A minibinder against a Comamonadaceae helix-turn-helix transcriptional regulator

The starting design was a helical minibinder of 63 residues: SEFESMSQEELDSYLFLYLVAAVKDYKENGSFGPFEEFLEEAKDYVSEEFYELAVKLVESIKN

Its target was a helix-turn-helix transcriptional regulator from Comamonadaceae, possibly one domain of it: MTPQQQKRIAKAVGALIARARAQTQMTQEDVAEALEVGAETVSRIERGMVPPTLARLFEFAELFGCRVDELLLEASNRSADQAAAIASQLAELNPDDRAMVANIVNQMATHLRAKKLQTKRQH

Folding the sequences together gives this model.
């Protein structure tokens, strides 16, 4: 693995950690206190200056309430991957709530498709 | 061997980066490629903590 590849991975992982932290509304100091490290250590990891150890990565995931692999790779924007993520969320709902969410998704998709067709006609 | 020329810290860091690439391969192709076999070859050279957590992560991702 080249130094350039190592830098790219460290930056990607750091950005994912920063995003997960922001989603929990924690500051870098809050994280540093919780993990008993210096705030500069958290900052360096998030900026991709140094990769976290695997042990540290597990600690971040536990603190943020997310899976470890969510801190390793960006979520895919492929429609199939997005559909799988939605299906996982629906599986946690009872049948009535699942049906309601599915209906809302269908209405939104229909609206957005109609909007897209309207835009094409204006050309 | 490659393991004998690396400190434990260097090998842990190298295998962490390899693990990131292997997780990407698994999500795209359904396979960790040679990573699991390589991890077993490196078992006596990496830290015990790294080995245990790497195995835990691989098992978590498969489920």
């Amino acid at each position: 693995m080249t130094p350039q590849q190592q830098k790219r991975i460290a930056k990607a992982v750091g950005a994912l950690i920063a995003r997960a932290r922001a989603q929990t509304q924690m500051t870098q100091e809050d994280v540093a206190e919780a993990l008993e490290v210096g705030a500069e250590t958290v900052s360096r990891i998030e900026r991709g200056m140094v990769p976290p150890t695997l042990a540290r990565l597990f600690e971040f995931a536990e603190l943020f309430g997310c899976r470890v692999d969510e801190l390793l790779l960006e979520a895919s924007n492929r429609s199939a991957d997005q559909a799988a993520a939605i299906a996982s969320q629906l599986a946690e709902l009872n049948p009535d709530d699942r049906a309601m969410v599915a209906n809302i998704v269908n209405q939104m998709a229909t609206h957005l498709r109609a909007k897209k067709l309207q835009t094409k006609r204006q050309h | 061997s490659e393991f004998e020329s690396m400190s434990q810290e260097e090998l842990d860091s190298y295998l962490f980066l390899y693990l990131v690439a292997a997780v990407k391969d698994y999500k795209e192709n359904g396979s960790f490629g040679p990573f699991e076999e390589f991890l077993e070859e490196a078992k006596d050279y990496v830290s015990e903590e790294f080995y245990e957590l790497a195995v835990k992560l691989v098992e978590s991702i498969k489920n």

The binder lay with its first and third helices against a largely hydrophobic surface. From helix 1, F16 sat among target P51, L54, L57 and L72, while L17 and V20 met target I9, and V23, K24 and K27 gathered around target L73. From helix 3, F50 and L53 covered target L54, and L57 rested on target F58 and V68. All structures and outcomes here come from comparing computed models, and none was measured. Each step mutated the baseline, meaning the best design up to that point.

For the binder carrying L53->N, predicted association was disfavored relative to the baseline. The leucine had lain against target L54, A55 and F58, and asparagine no longer reached A55. A small polar amide is probably a poor cover for this nonpolar patch.

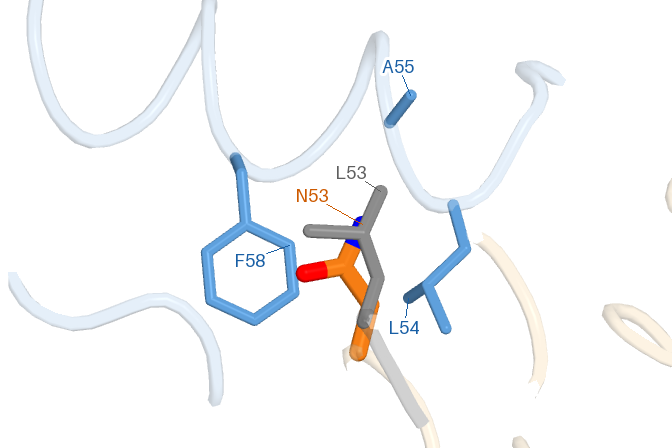
L53->N, with the old side chain in gray, the new one in orange and target L54, A55 and F58 in blue. Only one of the repeated predictions is pictured each time, with dashes for its possible hydrogen bonds; the text counts only contacts that most of the models share.

Given V20->K, the model expected diminished binding. Lysine kept the valine's contact with target I9 and added a hydrogen bond to the backbone of target L72, while binder F16 traded target L54 for V13. The new bond probably did not repay the cost of placing a charge among hydrophobic residues.

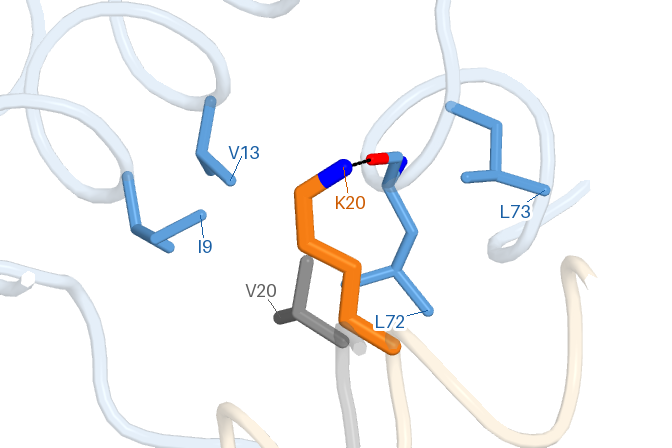
V20->K beside target I9, V13, L72 and L73.

For L57->D, predicted binding was far lower. The binder's leucine had rested on target F58 and V68, and with aspartate the complex could not be modelled reliably. Burying a carboxylate there would be costly, though no dependable structure confirmed that explanation.

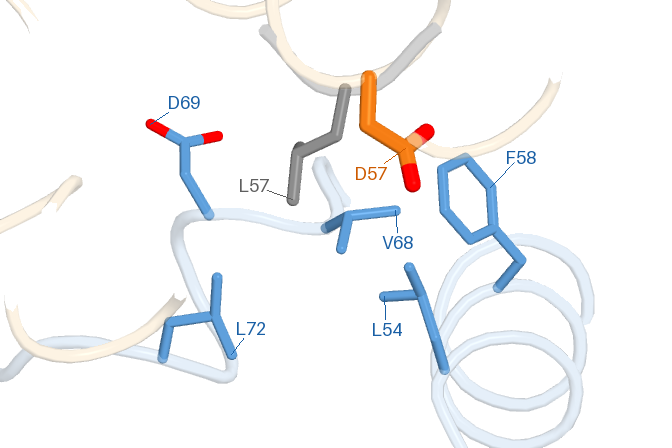
L57->D laid onto the earlier pose, with target L54, F58, V68, D69 and L72.

Applied to the baseline, A54->I was predicted to disfavor binding strongly. This helix 3 alanine had only grazed target L54, and the variant had no trustworthy placement on the target. The branched side chain may have disturbed the binder's own packing.

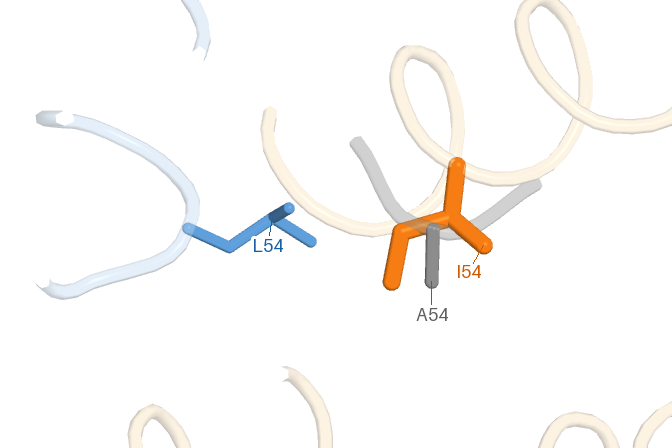
Binder A54->I beside target L54.

Following F16->L, the target was expected to be bound less well than by the baseline. Leucine kept target L54 and picked up P52, but gave up the ring's contacts with P51, L57 and L72. Gains elsewhere, including a backbone hydrogen bond between binder K27 and target R78, apparently did not compensate.

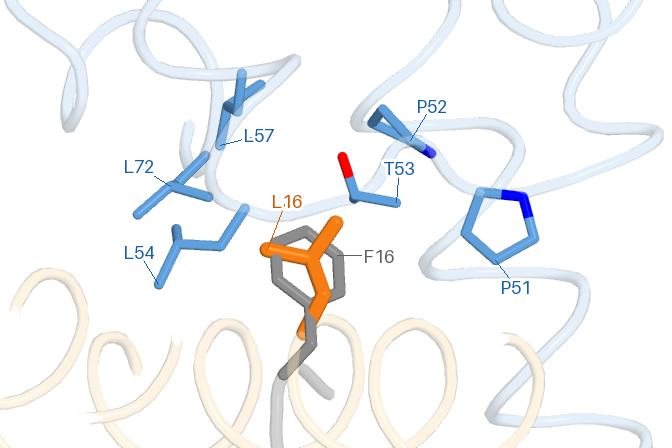
F16->L among target P51, P52, L54, L57 and L72.

With F50->H, the modelled association was on par with the baseline. On helix 3, histidine exchanged the phenylalanine's contact with target L54 for T53 and A55, suggesting that this position could accept a polar group. The mutation was not kept.

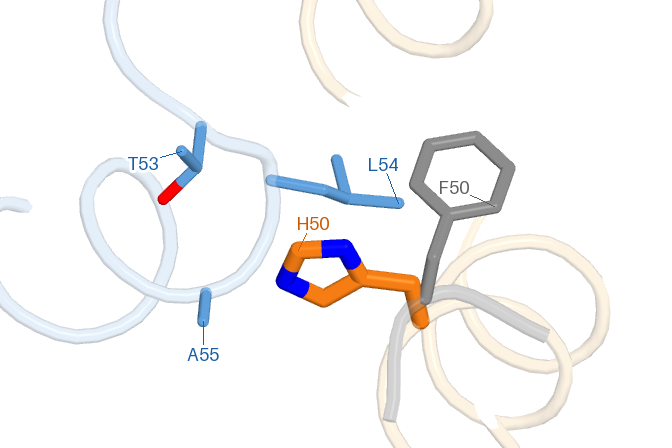
F50->H beside target T53, L54 and A55.

Given I61->V, the model expected essentially unaltered binding. The isoleucine, late in helix 3, had leaned on target D69, whereas valine only brushed R67 and D69. That contact seemed to matter little, and the baseline stood.

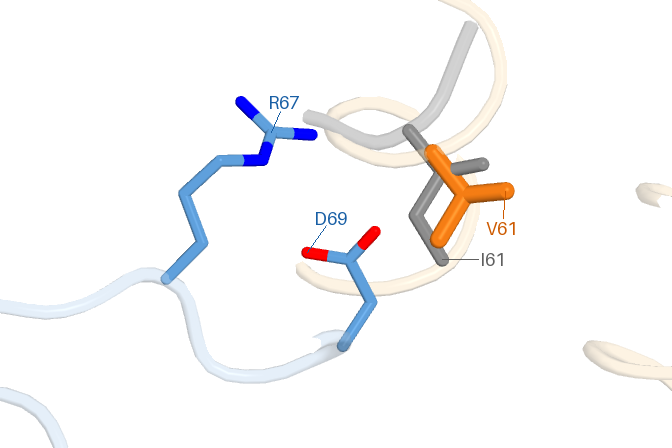
I61->V near target R67 and D69.

For L57->H, computed binding was much lower. As with aspartate, the model could not settle on a bound arrangement. Histidine is usually neutral, so target F58 and V68 probably need something of leucine's shape and hydrophobicity, beyond a mere lack of charge.

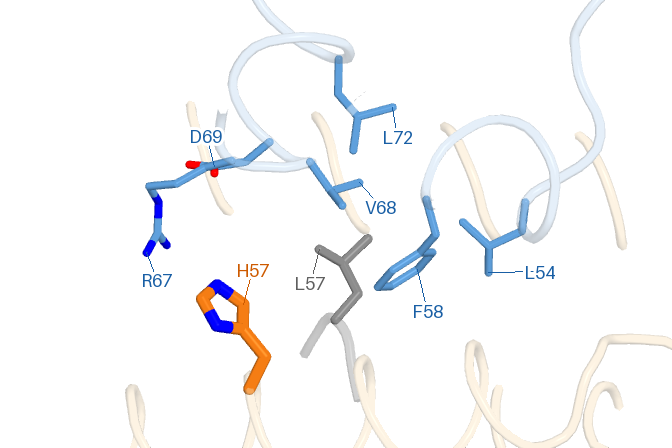
L57->H laid onto the earlier pose, with target L54, F58, V68 and L72.

Applied to the baseline, L17->I was neutral for predicted binding. Both isomers touched M1, Q6 and I9 at the target's N-terminal end, so the position of the branch seemed unimportant. Leucine stayed.

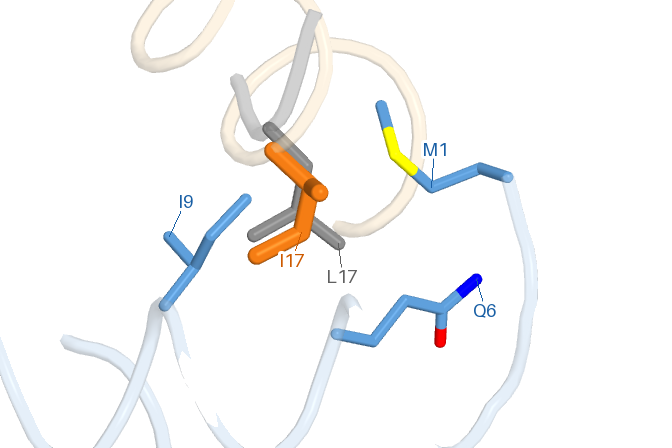
L17->I against target M1, Q6 and I9.

Following V23->I, the target was predicted to be bound better, and this design became the baseline. Isoleucine lay on target L73 as valine had, with one more carbon to offer. Along helix 1, Y14 gained a hydrogen bond to the backbone of target M1, Y18 reached that same residue and L17 met target A10, while L19 left target L54. The benefit may have come partly from a small reseating of the helix.

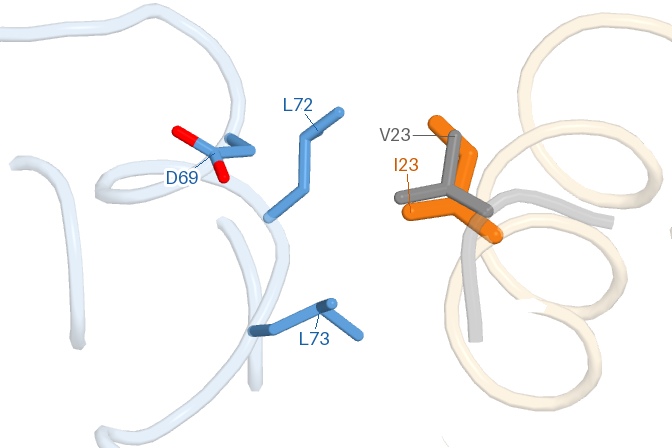
V23->I beside target D69, L72 and L73.

For the binder carrying F16->M, predicted association was strongly disfavored relative to the new baseline. Methionine held target P52, L54 and L57 but lost P51 and L72. Binder S13 gained a hydrogen bond to the backbone of target P51, but Y14 came away from target M1, and V20 from target V13. A flexible chain probably could not brace this site as the ring did.

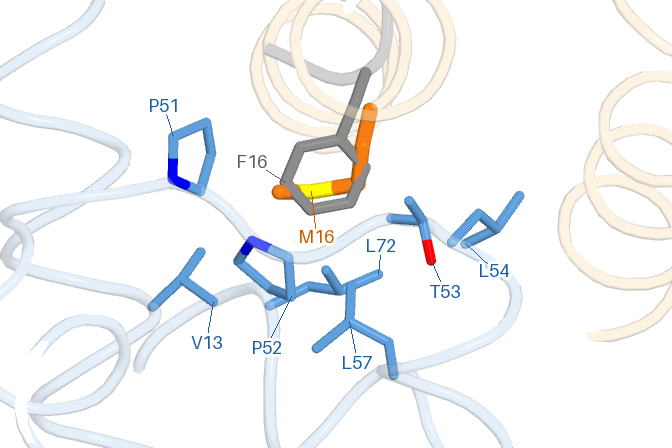
F16->M among target V13, P51, P52, L54, L57 and L72.

Given F16->L, now alongside I23, the model expected greatly diminished binding. Leucine reached target P52, L54 and L72 but not P51 or L57, and binder Y14 and V20 suffered the same losses as with methionine. Each replacement of F16 had covered only part of the ring's footprint.

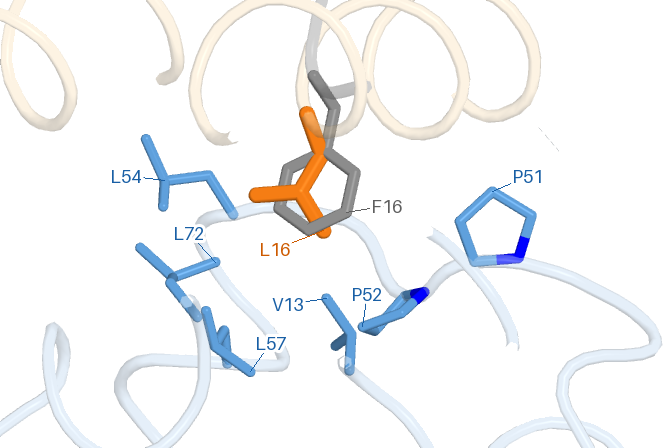
F16->L with target V13, P51, P52, L54, L57 and L72.

For L53->R, predicted binding was lower. Arginine kept the leucine's contacts with target L54, A55 and F58, but binder K56 lost target F58 and I61 lost target D69. Taken with asparagine, this suggested that the patch prefers a wholly nonpolar partner.

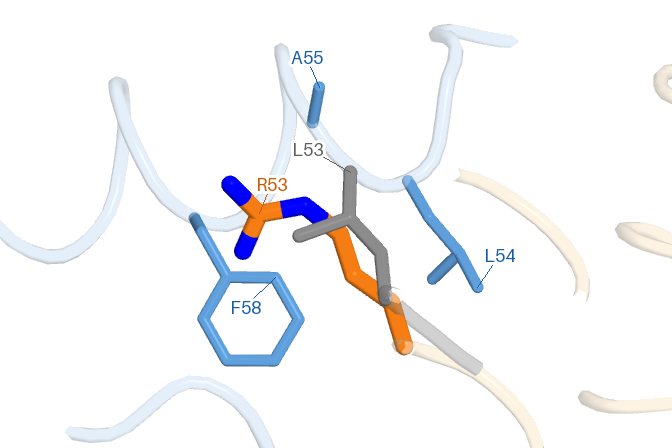
L53->R against target L54, A55 and F58.

Applied to the baseline, K56->R left computed binding about the same and was not kept. Both side chains lay from helix 3 against target F58, as one might expect of two long, positively charged residues.

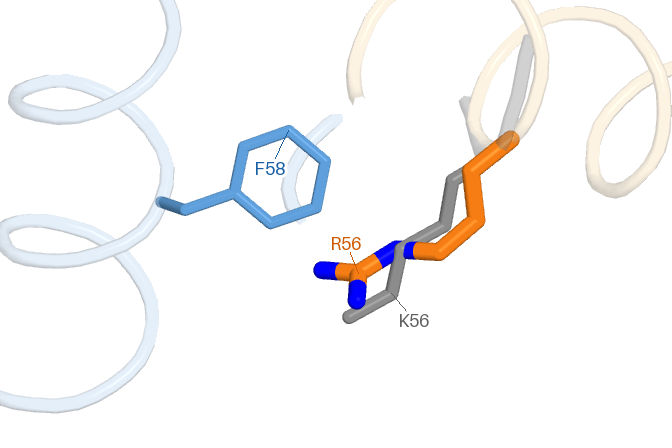
K56->R beside target F58.

Following A54->Y, the target was expected to be bound less well. Despite its bulk, tyrosine only skimmed target L54, as alanine had. Helix 1 gained some packing, but binder Y14 lost its hydrogen bond to target M1 and I61 left target D69. Both larger residues at this position had fared poorly, although size alone would not explain the steeper fall with isoleucine.

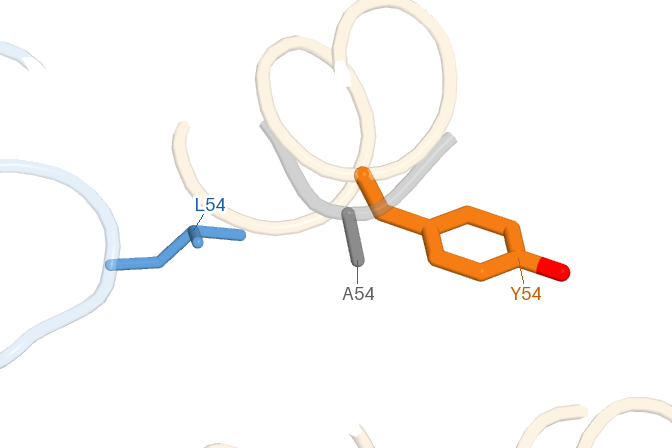
Binder A54->Y beside target L54.

For the binder carrying F50->E, predicted association was favored over the baseline, and the mutation was carried forward. Phenylalanine had simply rested on target L54, whereas glutamate touched T53 and L54 and hydrogen-bonded to the backbone of L54 and A55. Those two residues begin a target helix, where free amide groups suit a carboxylate, so the glutamate probably capped it. Histidine had reached the same spot without making such bonds. Elsewhere, binder S13 and L17 gained target P51, while Y18, K56 and I61 lost contacts.

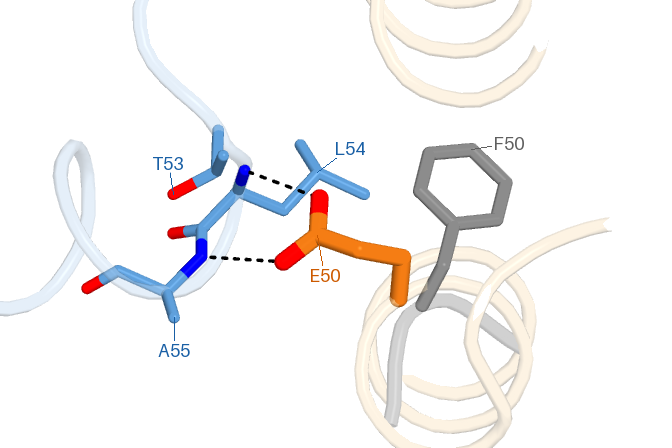
F50->E beside target T53, L54 and A55.

Given V20->K on this baseline, the model expected diminished binding. Lysine kept target I9 and V13, reached L72 and bonded to its backbone, and formed a salt bridge with target E74, while binder Y14 lost target Q6. Even with a countercharge, stripping water from the lysine probably cost more than these contacts returned.

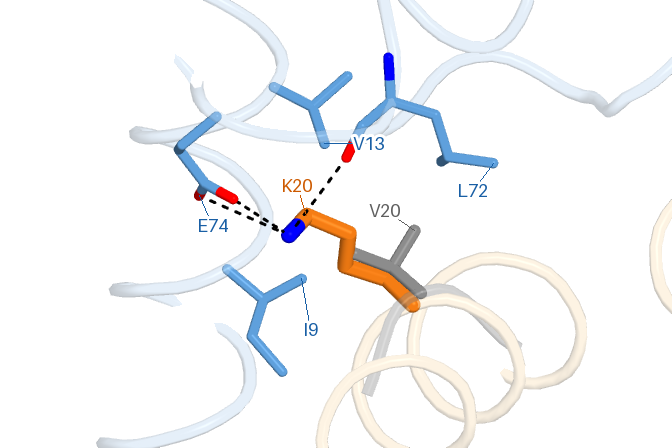
V20->K with target I9, V13, L72 and E74.

The best design overall carried V23->I + F50->E, had a confidently modelled interface, and was predicted to bind far better than the start: SEFESMSQEELDSYLFLYLVAAIKDYKENGSFGPFEEFLEEAKDYVSEEEYELAVKLVESIKN

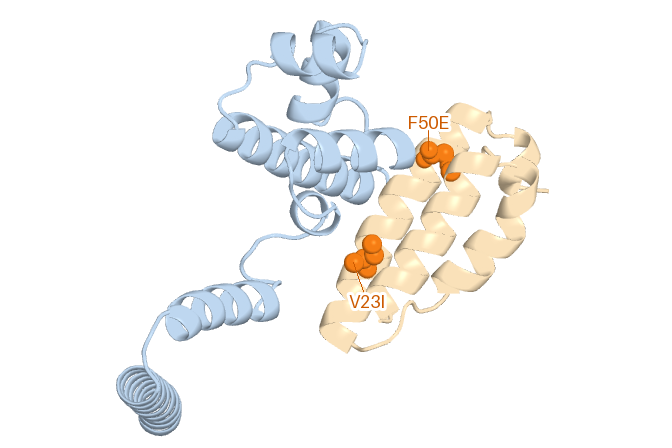
The final complex, with the target in pale blue, the binder in pale orange and the side chains from V23->I + F50->E as orange spheres.

The predictions favor a binder with a hydrophobic center and a polar group placed to meet exposed target backbone. On helix 1, that means phenylalanine at 16 to span the target from P51 to L72, aliphatic residues at 17 and 20 against the target's N-terminal helix, and isoleucine at 23 on target L73. On helix 3, they favor leucine at 53 over target L54, A55 and F58, leucine at 57 on target V68, a small alanine at 54, and glutamate at 50 facing the backbone of target L54 and A55.

Conservative changes at binder positions 17, 56 and 61 made little predicted difference. The models argue against polar or charged residues at 53 and 57, lysine at 20 even when it finds bonding partners, added bulk at 54, and trading the ring at 16 for leucine or methionine.